Mutating a nanobody against a DUF3562 domain-containing protein

The target is a DUF3562 domain-containing protein from Micrococcales: MSLEEELKAVAKVVDRLAERFPHIPRASIERAVLDEHTALDGSPIRDFVPVLVERGARGRLRGHAASGDA

The starting nanobody, numbered sequentially along its chain: QVQLVESGGGLVQAGGSLRLSCAASGSVFNIIVMGWYRQAPGKQRELVAAIFRGGRTEYADSVKGRFTISRDNAKNTVYLQMNSLKPGDTAVYYCNLVPFGGGGMNSYWGQGTQVTVSS

This is the structural model for those sequences.
């Protein structure tokens, strides 16, 4: 997976999560996705990075929604 | 507005070294990738090196083992250490900062710094 392809795939994760969590500000979704991606920079296997980023960010956002924060 | 200030270019003999720096002025947040591109006369601009927020790096094949990219996230500054320079490395080098978010694919580019390697 090229650098450009990885960045595009990670950006699409934001779009999907914004659709799933319409009540969470987009900036908060973007931060969650960025933090999950940053944590995976040490991974040698890049093909699963977008999937793992989405799962990790989704988990963070479910916790955020349960706390009632916007 | 964000402005990028590049430094460290110049004239050097083959086998020599240069260190490029690029610092962002203004408020820049969430930079996912910082990098260096180069363009020689009559050629297309090419990626030289990129570094992600978490430290992952990518290099063009032609510079692997000779160039090292690093970043300082607190200062939004990216560096390129260029060793064992060859005449074929002669080009204008541009720094590039890629923010994450905001809905656009806009990135910030420097004005470029000339690197000239003489034999």
């Amino acid at each position: 997976m090229s650098l450009e392809e990885e960045l595009k795939a990670v950006a699409k994760v934001v779009d999907r999560l914004a659709e799933r969590f319409p009540h969470i500000p987009r900036a908060s979704i973007e931060r969650a996705v960025l933090d999950e991606h940053t944590a995976l920079d040490g991974s040698p296997i890049r093909d699963f990075v977008p999937v793992l980023v989405e799962r990790g960010a989704r988990g963070r956002l479910r916790g955020h929604a349960a706390s009632g924060d916007a | 507005q964000v402005q990028l200030v590049e430094s460290g270019g110049g004239l050097v003999q083959a086998g020599g070294s240069l260190r490029l720096s690029c610092a962002a002025s203004g408020s820049v947040f969430n930079i996912i990738v910082m990098g260096w591109y180069r363009q020689a006369p009559g050629k297309q601009r090419e990626l030289v090196a990129a570094i992600f927020r978490g430290g992952r790096t990518e290099y063009a094949d032609s510079v692997k083992g000779r160039f090292t990219i690093s970043r300082d996230n607190a200062k939004n500054t990216v560096y390129l250490q260029m060793n064992s320079l060859k005449p074929g490395d002669t080009a204008v080098y541009y720094c590039n900062l890629v923010p994450f978010g905001g809905g656009g694919m806009n990135s910030y580019w420097g004005q470029g710094t000339q690197v000239t390697v003489s034999s």

All structures and outcomes here are computed predictions, not experimental measurements.

Round 1 makes G54R in CDR2, where the glycine backbone hydrogen-bonds to D41 in a target loop. Predicted binding is weaker, so the starting sequence stays the working design. The variant cannot be placed reliably on the target. Arginine might seem a natural partner for aspartate, but this close backbone approach may leave no room for it.

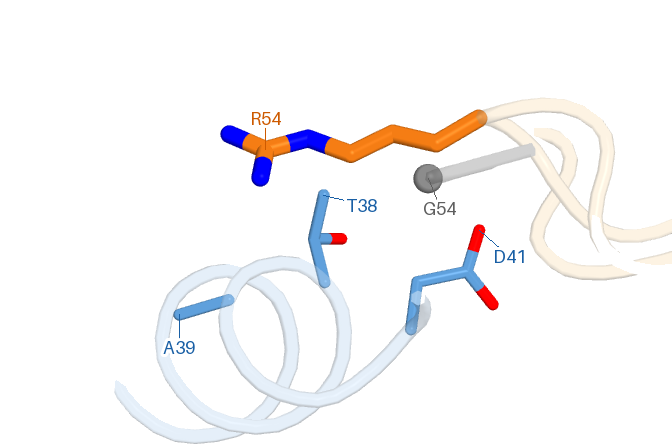
G54R near target T38, A39 and D41, with the old side chain gray, the new one orange and the target's residues blue. Dashes in these pictures mark polar contacts in a single prediction; the discussion ignores those that don't recur across predictions.

Round 2 tries F100Y in CDR3. The phenylalanine lies against the target's helical residues V10, V14, E30, V33 and L34. The result is a predicted loss, and no dependable complex emerges. Tyrosine adds only a hydroxyl, which is probably costly to bury in such a hydrophobic patch.

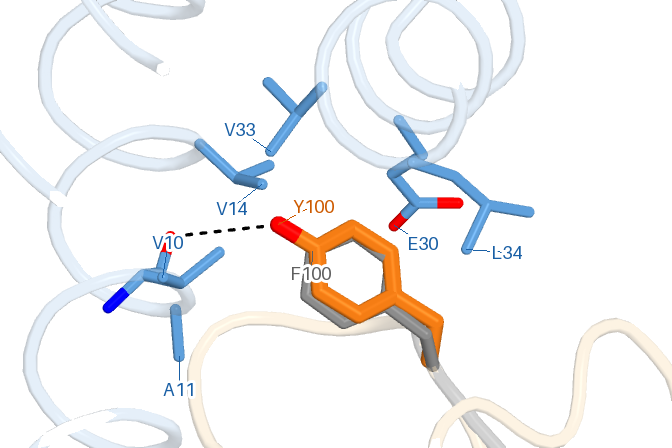
F100Y with target V10, V14, E30, V33 and L34.

Round 3 combines V28I/I31V in CDR1 with G101A in CDR3. Binder V28 and I31 have no lasting contact with the target, and G101 only grazes target E30. The variant ranks about the same and is set aside. V31 now brushes target L34 and binder M105 reaches target L7, but these conservative changes remain peripheral.

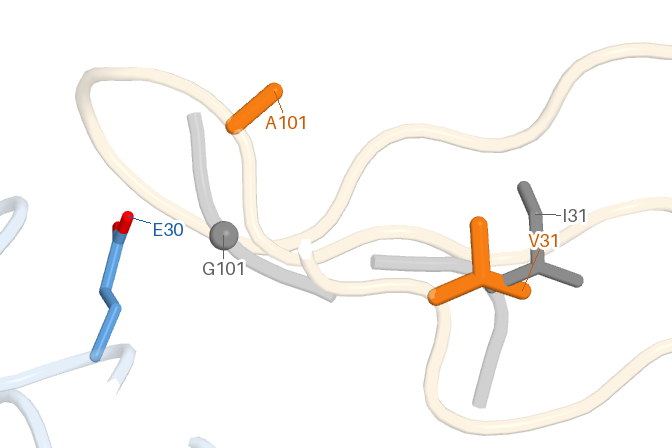
G101A and I31V with target E30.

Round 4 tests V33T/G101A/N106Q. Binder V33, in CDR1, rests on target L3 and L7, G101 skims target E30, and N106, in CDR3, makes no persistent contact. The predicted gain is large, and this becomes the working design. T33 keeps only target L7, while A101 and Q106 contact as little as their predecessors.

Elsewhere, binder Y37 gains a hydrogen bond to target E4, and F52 meets target E6. Binder R56 trades its salt bridge with target E6 for a hydrogen bond to the target's S43 backbone, and R53 stops packing against target T38. The nanobody may be settling into a better fit, though no single mutation can take the credit.

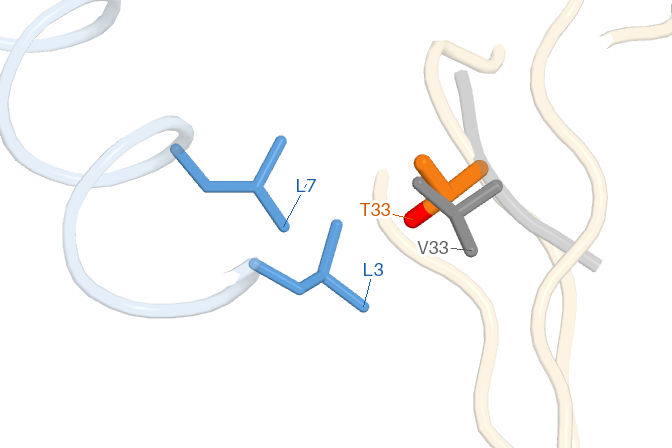
V33T with target L3 and L7.

Round 5 makes F52V in CDR2, replacing a ring that touches target L3, E6, H37 and D41. The variant ranks far worse. Valine reaches only target L3, and the hydrogen bonds from binder Y37 to target E4, G54 to D41 and R56 to S43 disappear. R56 gains salt bridges with target E6 and D41, but these apparently cannot replace the ring's packing.

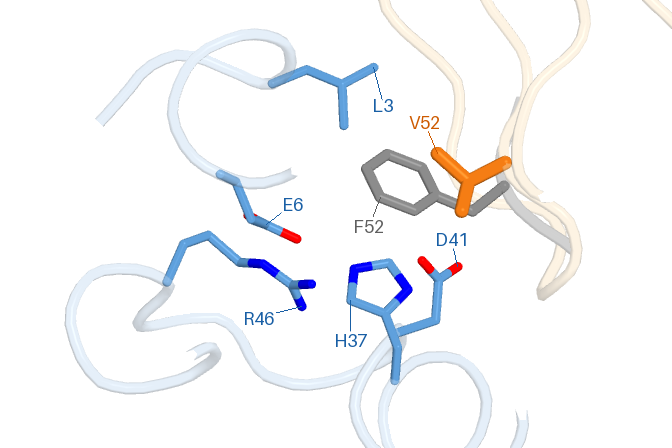
F52V with target L3, E6, H37 and D41.

In round 6, I32L changes a CDR1 residue nestled against target L7, L34 and H37. The predicted effect is strongly negative, and the binding mode becomes uncertain. The two side chains are equally large, so the likely cause is shape: isoleucine branches nearer the backbone, which may suit this site or the loop's conformation.

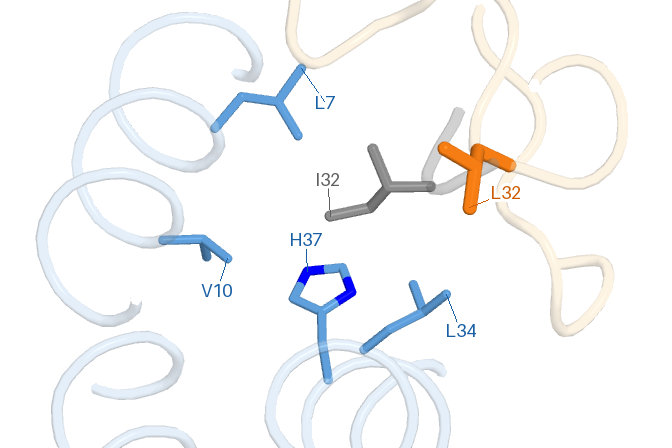
I32L laid onto the working design's pose, with target L7, V10, L34 and H37.

Round 7 puts G54I at the glycine whose backbone bonds to target D41. This is expected to hurt badly, and it yields no trustworthy placement. A hydrophobic side chain thus fares poorly where a charged one did, suggesting a problem of space or backbone geometry.

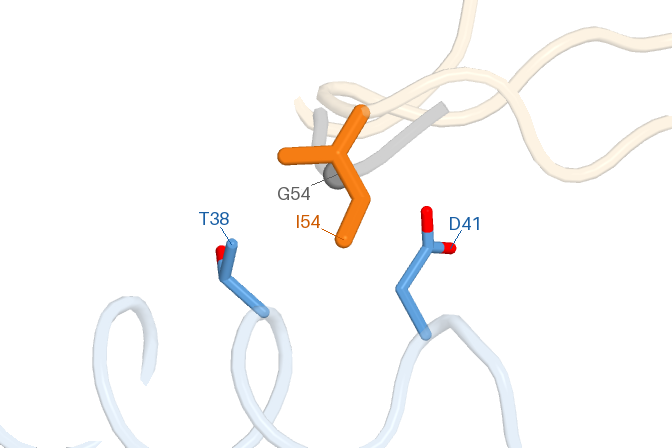
G54I with target T38 and D41.

Round 8 brings I31L/G102Y/G103S. Binder I31 brushes target L34, the G102 backbone hydrogen-bonds to target E30, and G103 lightly touches target R26 and E30. A large predicted loss follows. The hydrogen bond is gone, Y102 and S103 only skim the target, and L31 drifts out of contact. Binder L47 also loses target L3, and F52 loses target E6 and D41. The CDR3 glycines may allow a close approach, but the three effects cannot be separated.

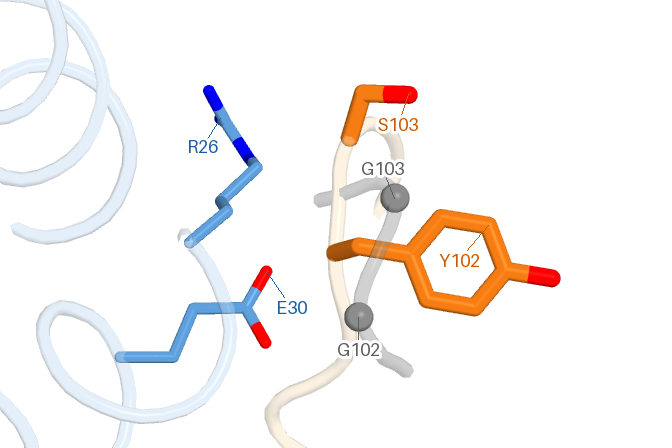
G102Y and G103S with target R26 and E30.

Round 9 tries F52L on the ring that sits among target L3, E6, H37 and D41. Predicted binding is much weaker. Leucine keeps all of these except E6, but binder Y37 loses its bond to target E4 and L47 leaves target L3. An aliphatic side chain can evidently reach similar neighbors, yet probably fills the space less well than a flat ring.

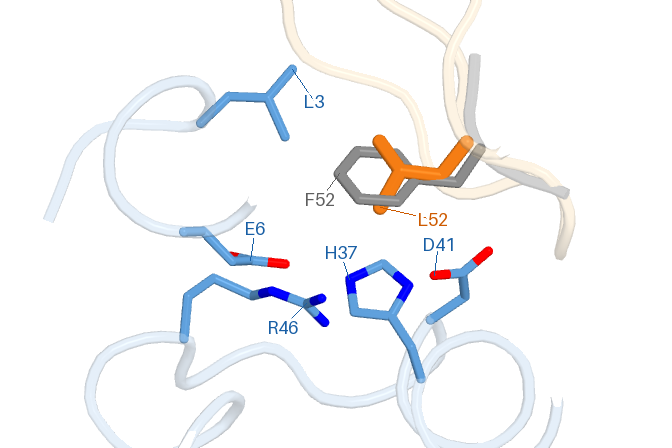
F52L with target L3, E6, H37 and D41.

Round 10 joins N30F/R53F/F100L, one mutation in each CDR. Binder N30 touches target L34. R53 lies on that leucine too, near the like-charged target R31, with a salt bridge to target D35 and a hydrogen bond to target T38. F100 covers target V14, E30, V33 and L34.

The combination ranks far worse. F30 adds target R31 and L100 keeps the phenylalanine's partners, but F53 retains only target L34. Binder Y37, L47 and F52 each lose a contact as well. Giving up the arginine's polar bonds may contribute, although the blame cannot be assigned to one mutation.

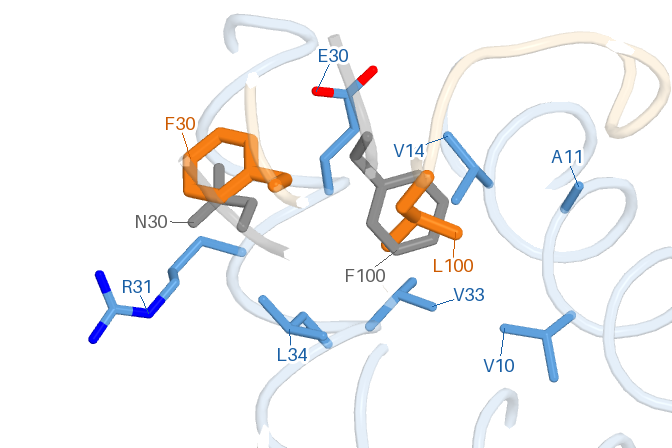
F100L and N30F with target V14, E30, R31, V33 and L34.

Round 11 makes A50W at a CDR2 alanine that only just reaches target L3. The mutation is expected to hurt. Tryptophan does pack against target L3 and L7, but binder L47 loses target L3 and Y37 its bond to target E4. The bulky ring seems to win its contacts by displacing others.

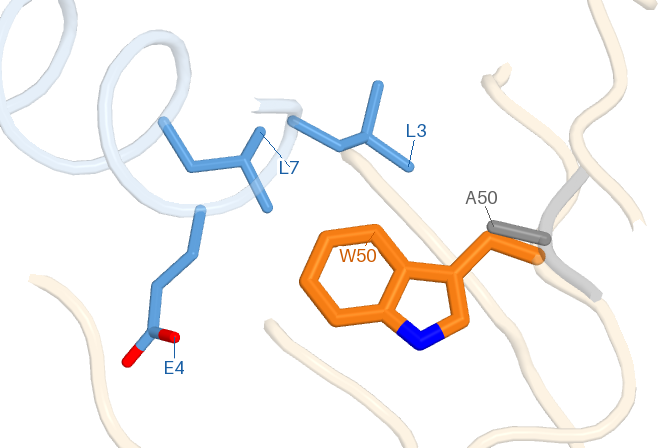
A50W with target L3, E4 and L7.

Round 12 tests F52H, again at the ring contacting target L3, E6, H37 and D41. It brings a large predicted loss, with no well-defined complex. Histidine is aromatic but smaller and more polar. Taken with valine and leucine, this suggests that the site needs size, flatness and hydrophobicity together.

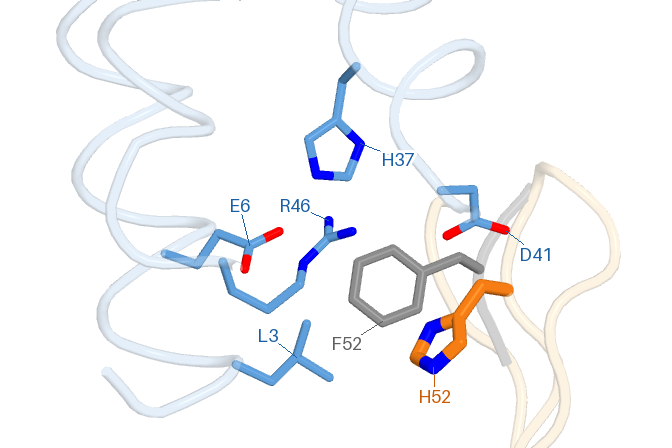
F52H with target L3, E6, H37 and D41.

Round 13 takes F100L alone, where the ring meets target V14, E30, V33 and L34. The predicted effect is negative. Leucine stays in the patch, exchanging target E30 for V10, while binder Y37 and R56 lose their hydrogen bonds to target E4 and S43. Leucine probably offers too little surface, whereas tyrosine brought unwanted polarity.

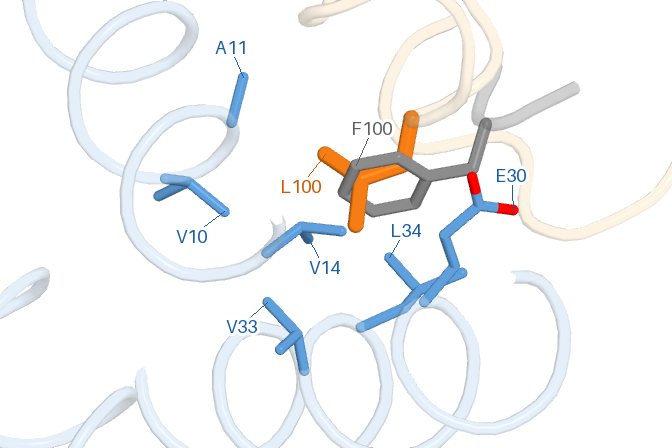
F100L with target V10, V14, E30, V33 and L34.

Round 14 makes R56I in CDR2. The arginine hydrogen-bonds to the backbone of target D41 and S43 and lies along target D41 and R46, despite sharing the latter's charge. Predicted binding is far weaker, and the nanobody finds no reliable position. Isoleucine has neither the reach nor the hydrogen-bond donors that this target loop seems to need.

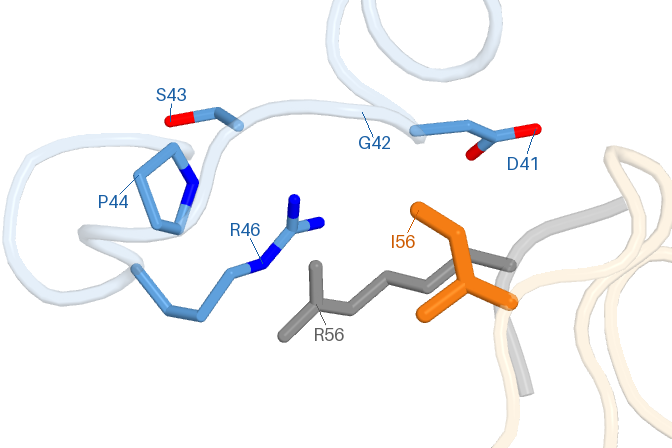
R56I with target D41, S43 and R46.

Round 15 introduces G54Y, once more at the backbone contact with target D41. The variant ranks much worse and has no convincing placement. Charged, branched and aromatic replacements all give predicted losses, so the lack of a side chain is probably what matters.

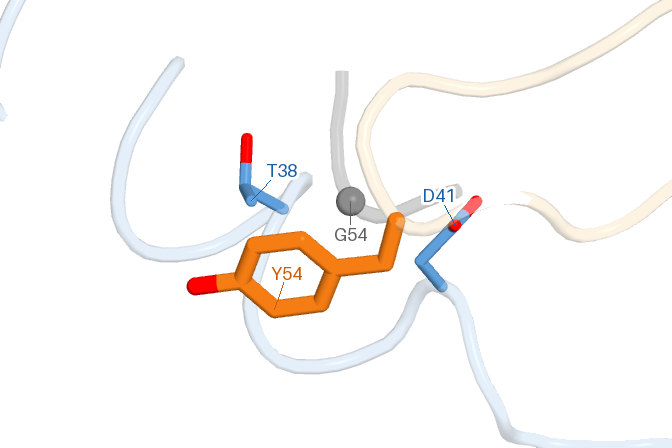
G54Y with target T38 and D41.

Round 16 tries I31V by itself, at the CDR1 residue that grazes target L34. This gives a predicted gain and joins the working design. Valine keeps the same light touch and binder M105 loses target V10, so the contacts do not explain the gain. The same mutation was part of the neutral round 3, a reminder that context can matter.

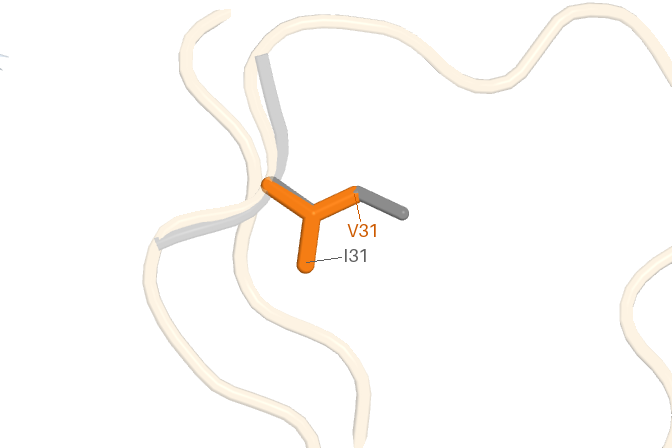
I31V, with no target residue close enough to be drawn.

Round 17 makes P99A at a CDR3 proline with no sustained target contact. Predicted binding is stronger, and the mutation is carried forward. Alanine makes no steady contact either. Binder R53 regains packing against target T38, while I32 loses target L7, L34 and H37, which hardly accounts for a gain. Removing proline's backbone restraint may let the neighboring F100 sit more comfortably.

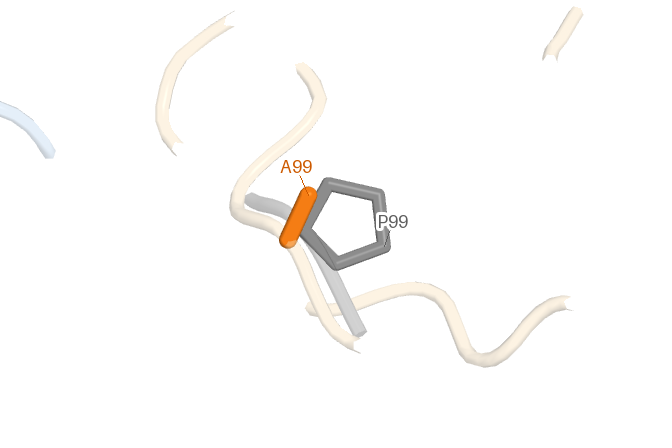
P99A, with no target residue close enough to be drawn.

Round 18 tests R53Y, where the arginine lies across target L34 and T38, close to target R31. The predicted effect is strongly negative. Tyrosine removes the like-charge pairing, but leaves target L34 and only brushes target T38 and D41. A long, flexible side chain probably follows this helix better than a rigid ring, in keeping with round 10.

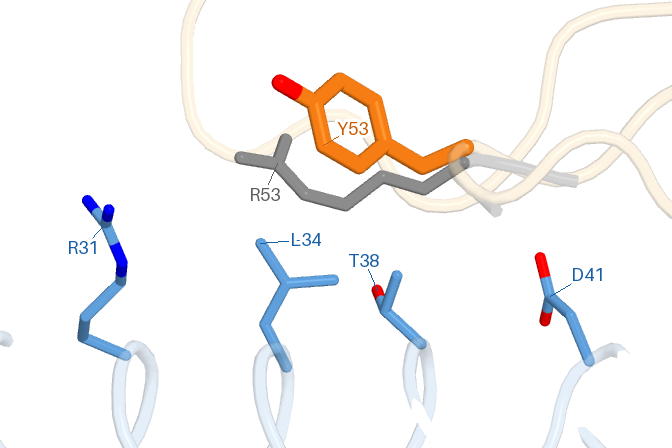
R53Y with target R31, L34, T38 and D41.

The best design carries I31V/V33T/P99A/G101A/N106Q. It ranks far better than the start, and its interface is modelled with confidence.

Its sequence is: QVQLVESGGGLVQAGGSLRLSCAASGSVFNVITMGWYRQAPGKQRELVAAIFRGGRTEYADSVKGRFTISRDNAKNTVYLQMNSLKPGDTAVYYCNLVAFAGGGMQSYWGQGTQVTVSS

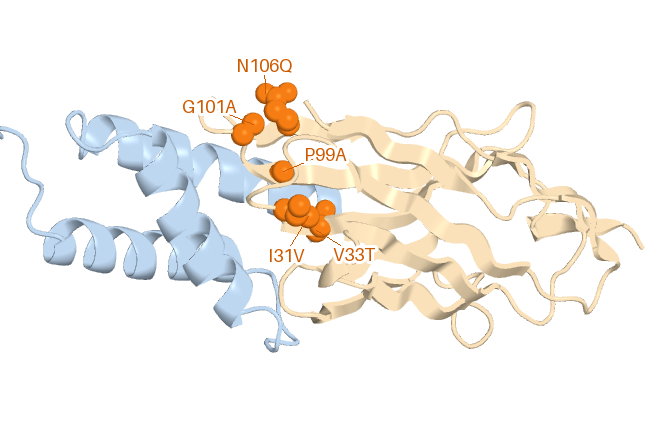
The final complex, with the target pale blue, the binder pale orange and the side chains that differ from the start as orange spheres.

The predictions favor a binder that covers the target's helices with well-fitted hydrophobic side chains. Phenylalanine is preferred at binder position 100, against target V14, E30, V33 and L34, and at position 52, against target L3, H37 and D41. Binder L47, V98 and M105 extend this cover over target L3, L7, V10 and A11.

Around that core, the predictions favor glycine at binder position 54, whose backbone joins that of G55 in bonding to target D41. Binder G102 and G104 do the same for target E30. Arginine suits position 53, along target L34 and T38, and position 56, at the target's S43 backbone, even with positive charges nearby.

The changes to avoid are smaller or more polar replacements for the two phenylalanines, bulk at binder positions 50 and 54, and the loss of either arginine. Leucine at binder position 32 is also disfavored, although the isoleucine there no longer makes a steady contact. The predicted gains come from modest changes beside the main contacts, including valine at 31 and alanine at 99, with both rings left intact.